Interviewer: The target is the bacterial flagellar secretion chaperone FliS: MYCNGVQSYRKTNVTTSDPARLIILCYEGAIDSLKLAKQKMKEKDYEKKETAIINAQDIINELLCSLDFERGGEIAINLSSLYNYMIRRILHGDVNRDTGAIDEVIGMLNELLSAWRELALKTERQIQTAQDSLYCQKRAVGSGYISV

The starting nanobody, numbered sequentially along its chain, is: EVQLLESGGGLVQAGDSLRLSCAASGRTSSINNMGWFRQAPGKEREFVAAIYLRGGVTYYADSVKGRFTISRDNAKNTVYLQMNSLKPEDTAIYYCAASERFLLRSILRAERYDYWGQGTQVTVSS

Modelled complex:
């Protein structure tokens, strides 16, 4: 997968109101598109199936290209490998009409989505003062592996 | 297919406020986000703000954060840009744009948007 500016997005001039929510929306969108692709394969609607596959892969590529390798370190590298695997696995499932391959990717996305939802809820409800002390030590090690 | 119609542009004084509207019509159920770009004379088109129609998550360029507010009325398929504390450097043609894609960092890239309005002129005099 080729991303222009694959080295750092060194400076972003864009601020989002809820970065975690955006990632959750992407995961949900990708899962929905893969489920739609399976449905359209079953219905033999190959045109709408192709559109759904392309949309799912586009979303996963967006996640891949948004990774922050400078801050994320090994976690960002592992996520990059995982997203690349998903894109290849979707292609395999599409070409071979193997819904098991697509189900595998849906399962992986659901597992990651659950983790993102837990993080988003926890961040909103935790007391920042106590977390800031522990957070400073943790942030020095590897926080922020996705940059939006 | 999808058509975007901007309104609300005009000539104002520095410090004034202005509200832009963008009404979407046609096959709007496919749109994931809508936003605003602007282009000043002699400059490239630049991102201003965007909103995801599901969930209402917003994005702002740093140059307008705190002064501009993007909002939506899904019942009317309309997005608004409230522009407060306007400056002469905000003078530009403002374009409404919509995308069927899910965008993260590429939200600021005009080529990722599928539909565009005709633009509305905003002029801020000193």
């Amino acid at each position: 997968m080729y991303c222009n500016g694959v080295q750092s997005y060194r400076k972003t001039n864009v601020t989002t109101s809820d970065p975690a929510r955006l990632i959750i929306l992407c995961y949900e969108g990708a899962i929905d598109s893969l489920k739609l692709a399976k449905q359209k394969m079953k219905e033999k609607d190959y045109e709408k199936k192709e559109t759904a596959i392309i949309n799912a892969q586009d979303i996963i590529n967006e996640l891949l290209c948004s990774l922050d390798f400078e801050r994320g370190g090994e976690i960002a590298i592992n996520l990059s490998s995982l997203y690349n695997y998903m894109i290849r696995r979707i292609l395999h499932g599409d070409v071979n009409r193997d819904t098991g391959a697509i189900d595998e990717v849906i399962g992986m996305l659901n597992e990651l989505l659950s983790a993102w939802r837990e993080l988003a809820l926890k961040t909103e409800r935790q007391i920042q003062t106590a977390q800031d002390s522990l957070y400073c030590q943790k942030r020095a090690v590897g926080s922020g592996y996705i940059s939006v | 297919e999808v058509q975007l119609l901007e309104s609300g542009g005009g000539l104002v004084q520095a410090g004034d406020s202005l509200r832009l509207s963008c009404a979407a019509s046609g096959r709007t159920s496919s749109i994931n986000n809508m936003g605003w770009f602007r282009q000043a004379p002699g400059k490239e088109r630049e991102f201003v703000a965007a909103i995801y129609l599901r969930g209402g998550v917003t994005y702002y360029a740093d140059s307008v954060k705190g002064r501009f507010t993007i909002s939506r009325d899904n019942a009317k398929n309309t997005v608004y840009l409230q522009m407060n504390s306007l400056k002469p450097e905000d003078t530009a043609i403002y374009y409404c744009a919509a995308s069927e894609r899910f965008l993260l960092r590429s939200i600021l890239r005009a080529e990722r948007y599928d539909y565009w309005g005709q633009g509305t002129q905003v002029t801020v005099s000193s």

Designer: All structures and binding outcomes here are computed predictions, not measurements.

Interviewer: Do the binder replacements V57N and F102Q bring stronger binding?

Designer: No, predicted binding roughly matches the start, which remains the current lead. Both positions give up some hydrophobic packing, but N57 hydrogen-bonds to the backbone of target D18, and Q102 to that of target L25. The new bonds may offset the loss.

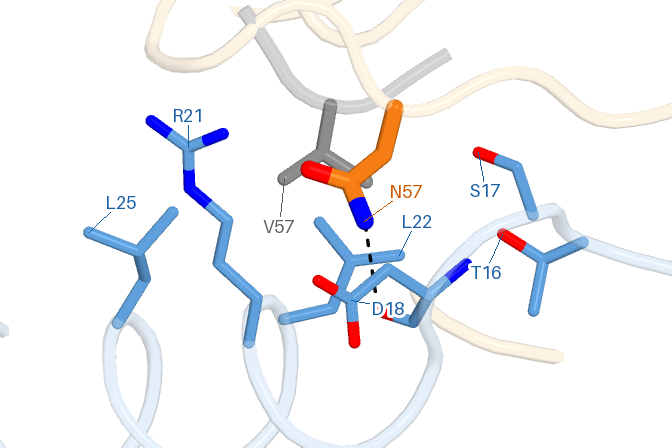
V57N near target D18, R21 and L22, with the old side chain gray, the new one orange and target residues blue. Here and below, any dashes link polar atoms that lie close in one sampled model; the description keeps to bonds found in a majority of the models.

Interviewer: Does binding survive R54D, Y59L and L104I intact?

Designer: No, it is predicted to weaken. Binder position 59 loses target L22, and 104 loses target S66 and V148. Position 54 reverses charge but only grazes target L25 either way. Thinner packing could be responsible, though no single replacement can be blamed.

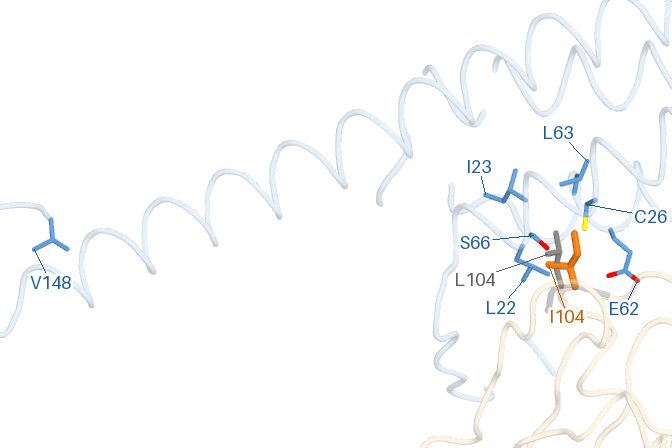
L104I among target L22, C26, L63, S66 and V148.

Interviewer: Does the R101V candidate bind more tightly than the current lead?

Designer: No, far less tightly in the prediction. Binder R101, in CDR3, forms a salt bridge with target D58, and with valine there is no reliable bound arrangement. A short, uncharged side chain probably cannot engage that aspartate.

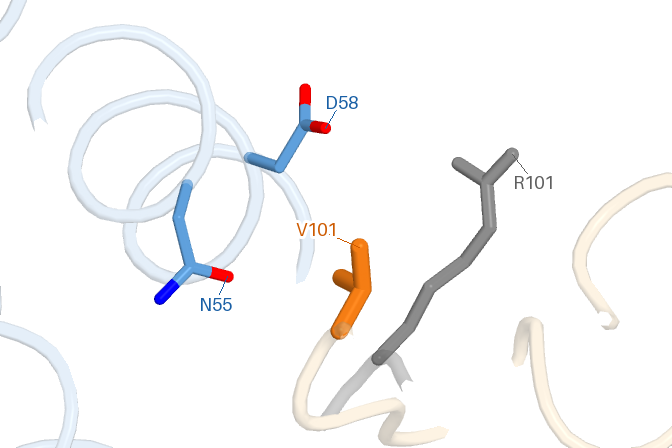
R101V beside target N55 and D58.

Interviewer: What happens to affinity with Y59I, L108F and R112N?

Designer: Predicted affinity falls sharply, and the binder cannot be placed with confidence. Beforehand, binder Y59 and L108 rest against target V14, while R112 forms salt bridges with target D58 and E62. Losing that charge is a plausible cause, but so is the bulkier ring at 108.

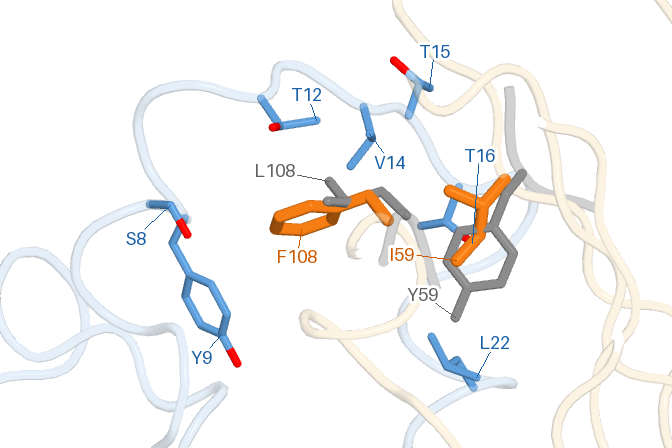
Y59I and L108F around target T12, V14, T16 and L22.

Interviewer: How's binding affected by L104I alone?

Designer: It isn't, really, in the model, so the start stays. Isoleucine is the same size as leucine and fills the same site among target L22, C26, E62, L63 and S66. It keeps the backbone hydrogen bond to E62, and losing target V148 appears to cost little.

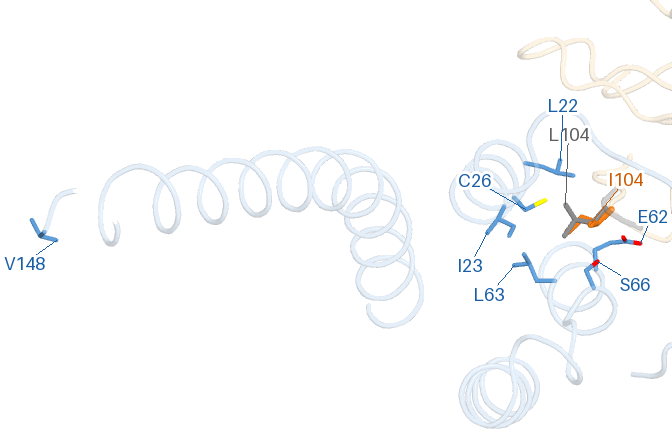
L104I with target L22, C26, E62, L63 and S66.

Interviewer: Does Y59I by itself strengthen binding?

Designer: No, expected binding matches the current lead. The smaller CDR2 side chain still touches target V14 and T16 but no longer reaches L22. The ring seems dispensable, which points the earlier collapse toward L108F, R112N or the combination.

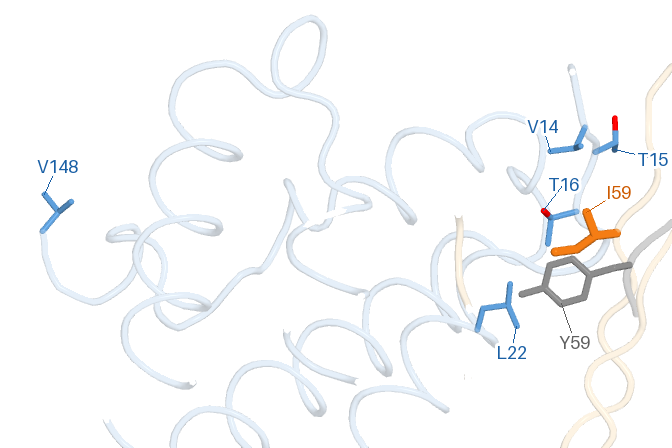
Y59I next to target V14, T16 and L22.

Interviewer: Does binding withstand F102I, R105K and S106D?

Designer: No, modelled binding weakens greatly, leaving no trustworthy complex. Originally, binder F102 covers target L25, C26, G29 and I59, while R105 and S106 hydrogen-bond to target E62. An aspartate beside that glutamate could repel it, although this candidate doesn't isolate the effect.

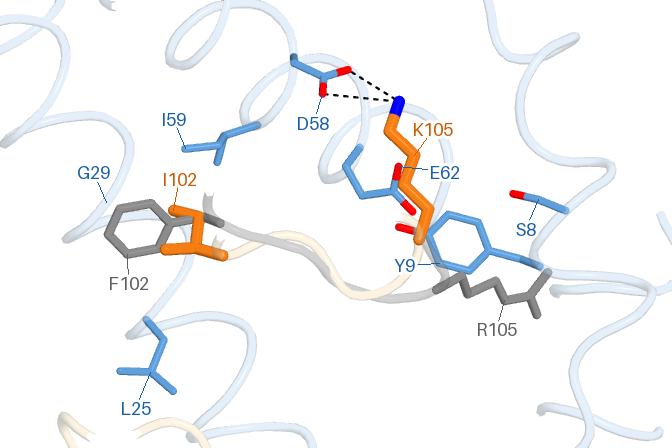
R105K and F102I with target Y9, L25, G29, I59 and E62.

Interviewer: Does the candidate with F102M, L104I and R105K bind more tightly?

Designer: Yes, more tightly by prediction, and it becomes the current lead. Flexible, nonpolar M102 retains target L25, C26 and I59, and I104 keeps most of leucine's contacts. K105 lets go of target Y9 and S147, and its backbone bonds to target S66 instead of E62. These contacts don't clearly explain the gain.

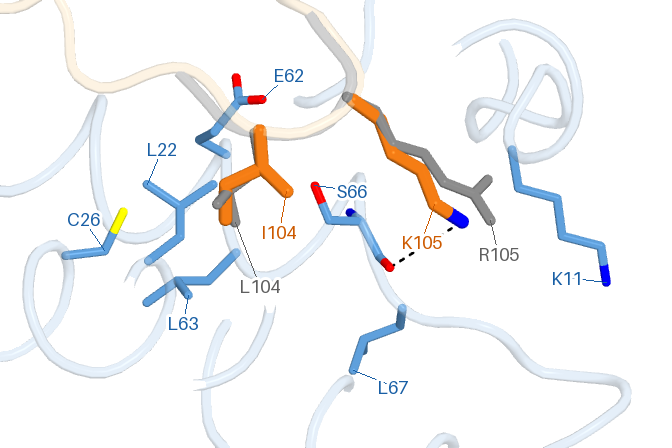
L104I and R105K near target L22, C26, E62 and S66.

Interviewer: What happens to affinity when Y59G is introduced?

Designer: Computed affinity rises, so the glycine is carried forward. The tyrosine lies against target T16 and L22, whereas glycine only brushes target V14, T15 and T16. Less contact doesn't account for an improvement. Perhaps glycine lets the binder's backbone settle more easily beside this target strand.

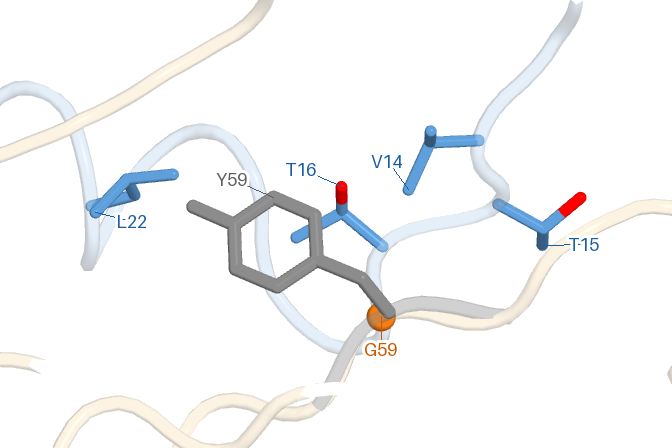
Y59G alongside target V14, T15, T16 and L22.

Interviewer: How's binding affected by N33A, S106G and L108I?

Designer: Positively, according to the prediction, and all three join the current lead. G106 bonds to target E62 through its backbone, replacing serine's side-chain bond. I108 keeps target V14 and trades T12 for Y9. Binder position 33, in CDR1, has no steady contact before or after. Nearby, binder L103 gains target E62, and I104 shifts from target L22 to I23, suggesting that CDR3 reseats itself.

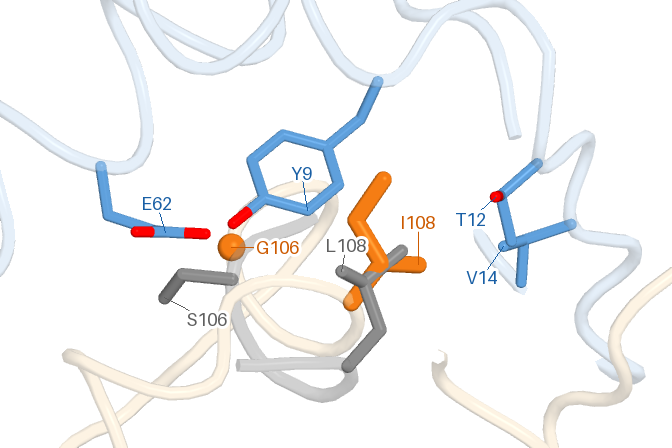
L108I and S106G with target Y9, T12, V14 and E62.

Interviewer: Does R101Y bring stronger binding than the current lead's?

Designer: No, predicted binding is about equal, and arginine stays. Tyrosine exchanges the salt bridge with target D58 for packing against the same residue. Given valine's result, reach may matter more than charge here, though the two replacements sit in different backgrounds.

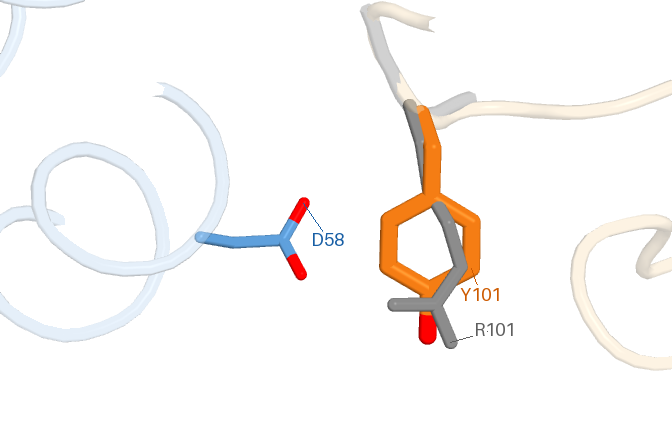
R101Y facing target D58.

Interviewer: Does binding survive T58L intact?

Designer: No, it weakens severely in the model, with no dependable placement on the target. Binder T58 hydrogen-bonds to target S17 through its backbone, which leucine could also offer, so the contacts alone don't explain this. Threonine's small, beta-branched side chain may support the strand shape that the pairing needs.

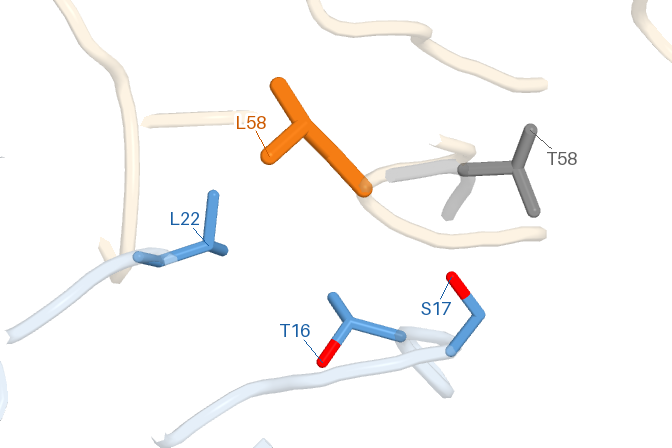
T58L, laid onto the earlier design's pose, near target T16, S17 and L22.

Interviewer: Does the I108L candidate hold the target more tightly?

Designer: No, it is predicted to hold about as tightly, so isoleucine remains. Leucine keeps target V14 and moves from Y9 back to T12. Either aliphatic residue seems to serve, suggesting that the earlier gain owes more to N33A, S106G or both.

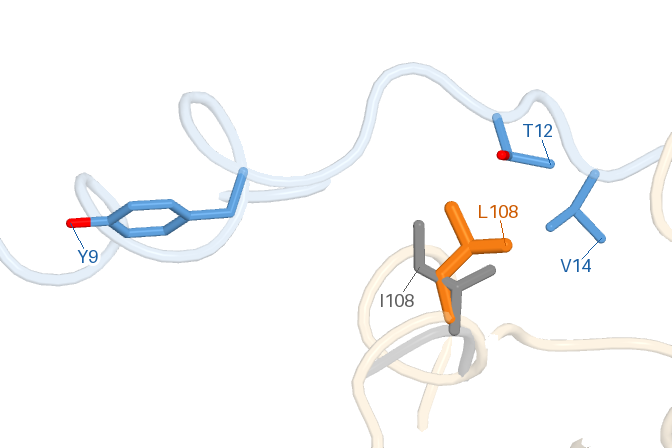
I108L beside target Y9, T12 and V14.

Interviewer: What happens to affinity with Y52F and I107Y?

Designer: Expected affinity rises, making this the current lead. F52 leans on target L22 just as tyrosine does, so the hydroxyl looks unnecessary. Binder I107 hardly reaches the target, whereas the longer Y107 hydrogen-bonds to target T16. Elsewhere, binder D62 gains a bond to target T15, M102 reaches target G29, and I104 regains target L22. A firmer hold on the strand is a reasonable explanation, but neither replacement is tested alone.

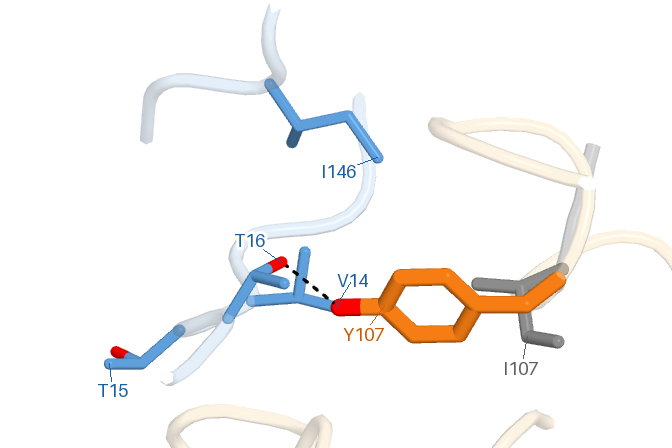
I107Y near target V14, T15 and T16.

Interviewer: How's binding affected by M102F and K105R?

Designer: Hardly at all in the prediction, and the current lead stands. Phenylalanine covers the same target patch as methionine. Arginine adds contact with target Y9 and keeps the backbone bonds to target E62 and S66. In this background, the original pair serves about equally well.

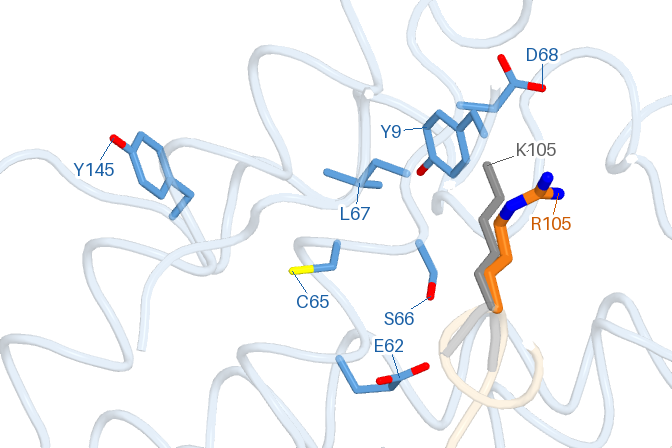
K105R among target Y9, E62 and S66.

Interviewer: Does R109S produce stronger binding?

Designer: No, computed binding is about level, so it isn't adopted. The arginine touches target N4, while serine touches target Y9, which also gains a hydrogen bond from binder R112. These contacts near the target's N-terminus appear exchangeable.

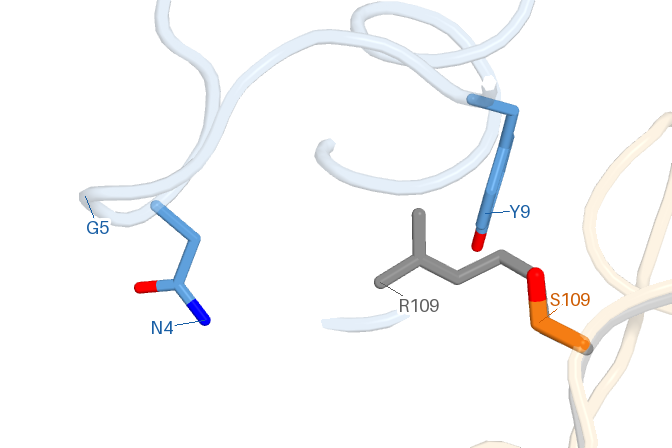
R109S with target N4, G5 and Y9.

Interviewer: Which design is best overall?

Designer: The one carrying N33A, Y52F, Y59G, F102M, L104I, R105K, S106G, I107Y and L108I. It is predicted to bind far better than the start, with a confidently modelled interface: EVQLLESGGGLVQAGDSLRLSCAASGRTSSINAMGWFRQAPGKEREFVAAIFLRGGVTGYADSVKGRFTISRDNAKNTVYLQMNSLKPEDTAIYYCAASERMLIKGYIRAERYDYWGQGTQVTVSS

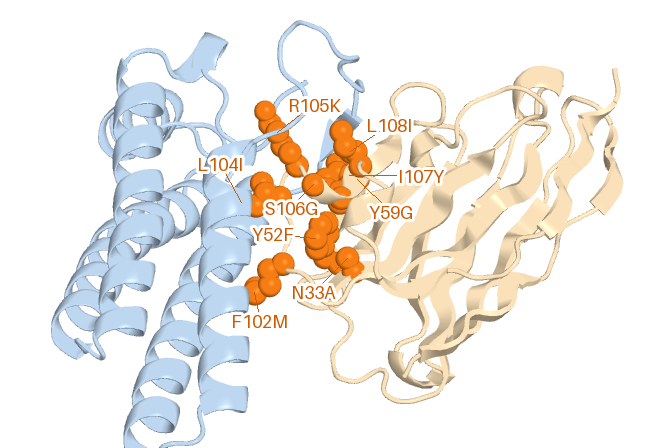
The final complex, with the target pale blue, the binder pale orange and side chains that differ from the start as orange spheres.

Interviewer: What does this target want from a binder?

Designer: The predictions favor three features. The first is backbone pairing, with binder T58, Y60 and D62 bonding to target S17, T15 and N13. Around that stretch, they favor threonine at binder position 58, glycine at 59, an aliphatic residue at 108 and, together with F52, a tyrosine at 107 that reaches target T16.

The second is nonpolar cover for the target's helices. Binder F52 and V57 sit on target L22, methionine or phenylalanine at 102 covers target L25, C26 and I59, and isoleucine or leucine at 104 fits among target L22, C26 and L63.

The third is partners for the acidic target residues D58 and E62. The binder supplies arginine or tyrosine at 101, arginine at 112, and backbone hydrogen bonds from 104 through 106.

The predictions argue against valine at binder position 101 and leucine at 58. They also suggest caution with an acid at 106, a ring at 108 or losing the charge at 112, although those appear only alongside other replacements.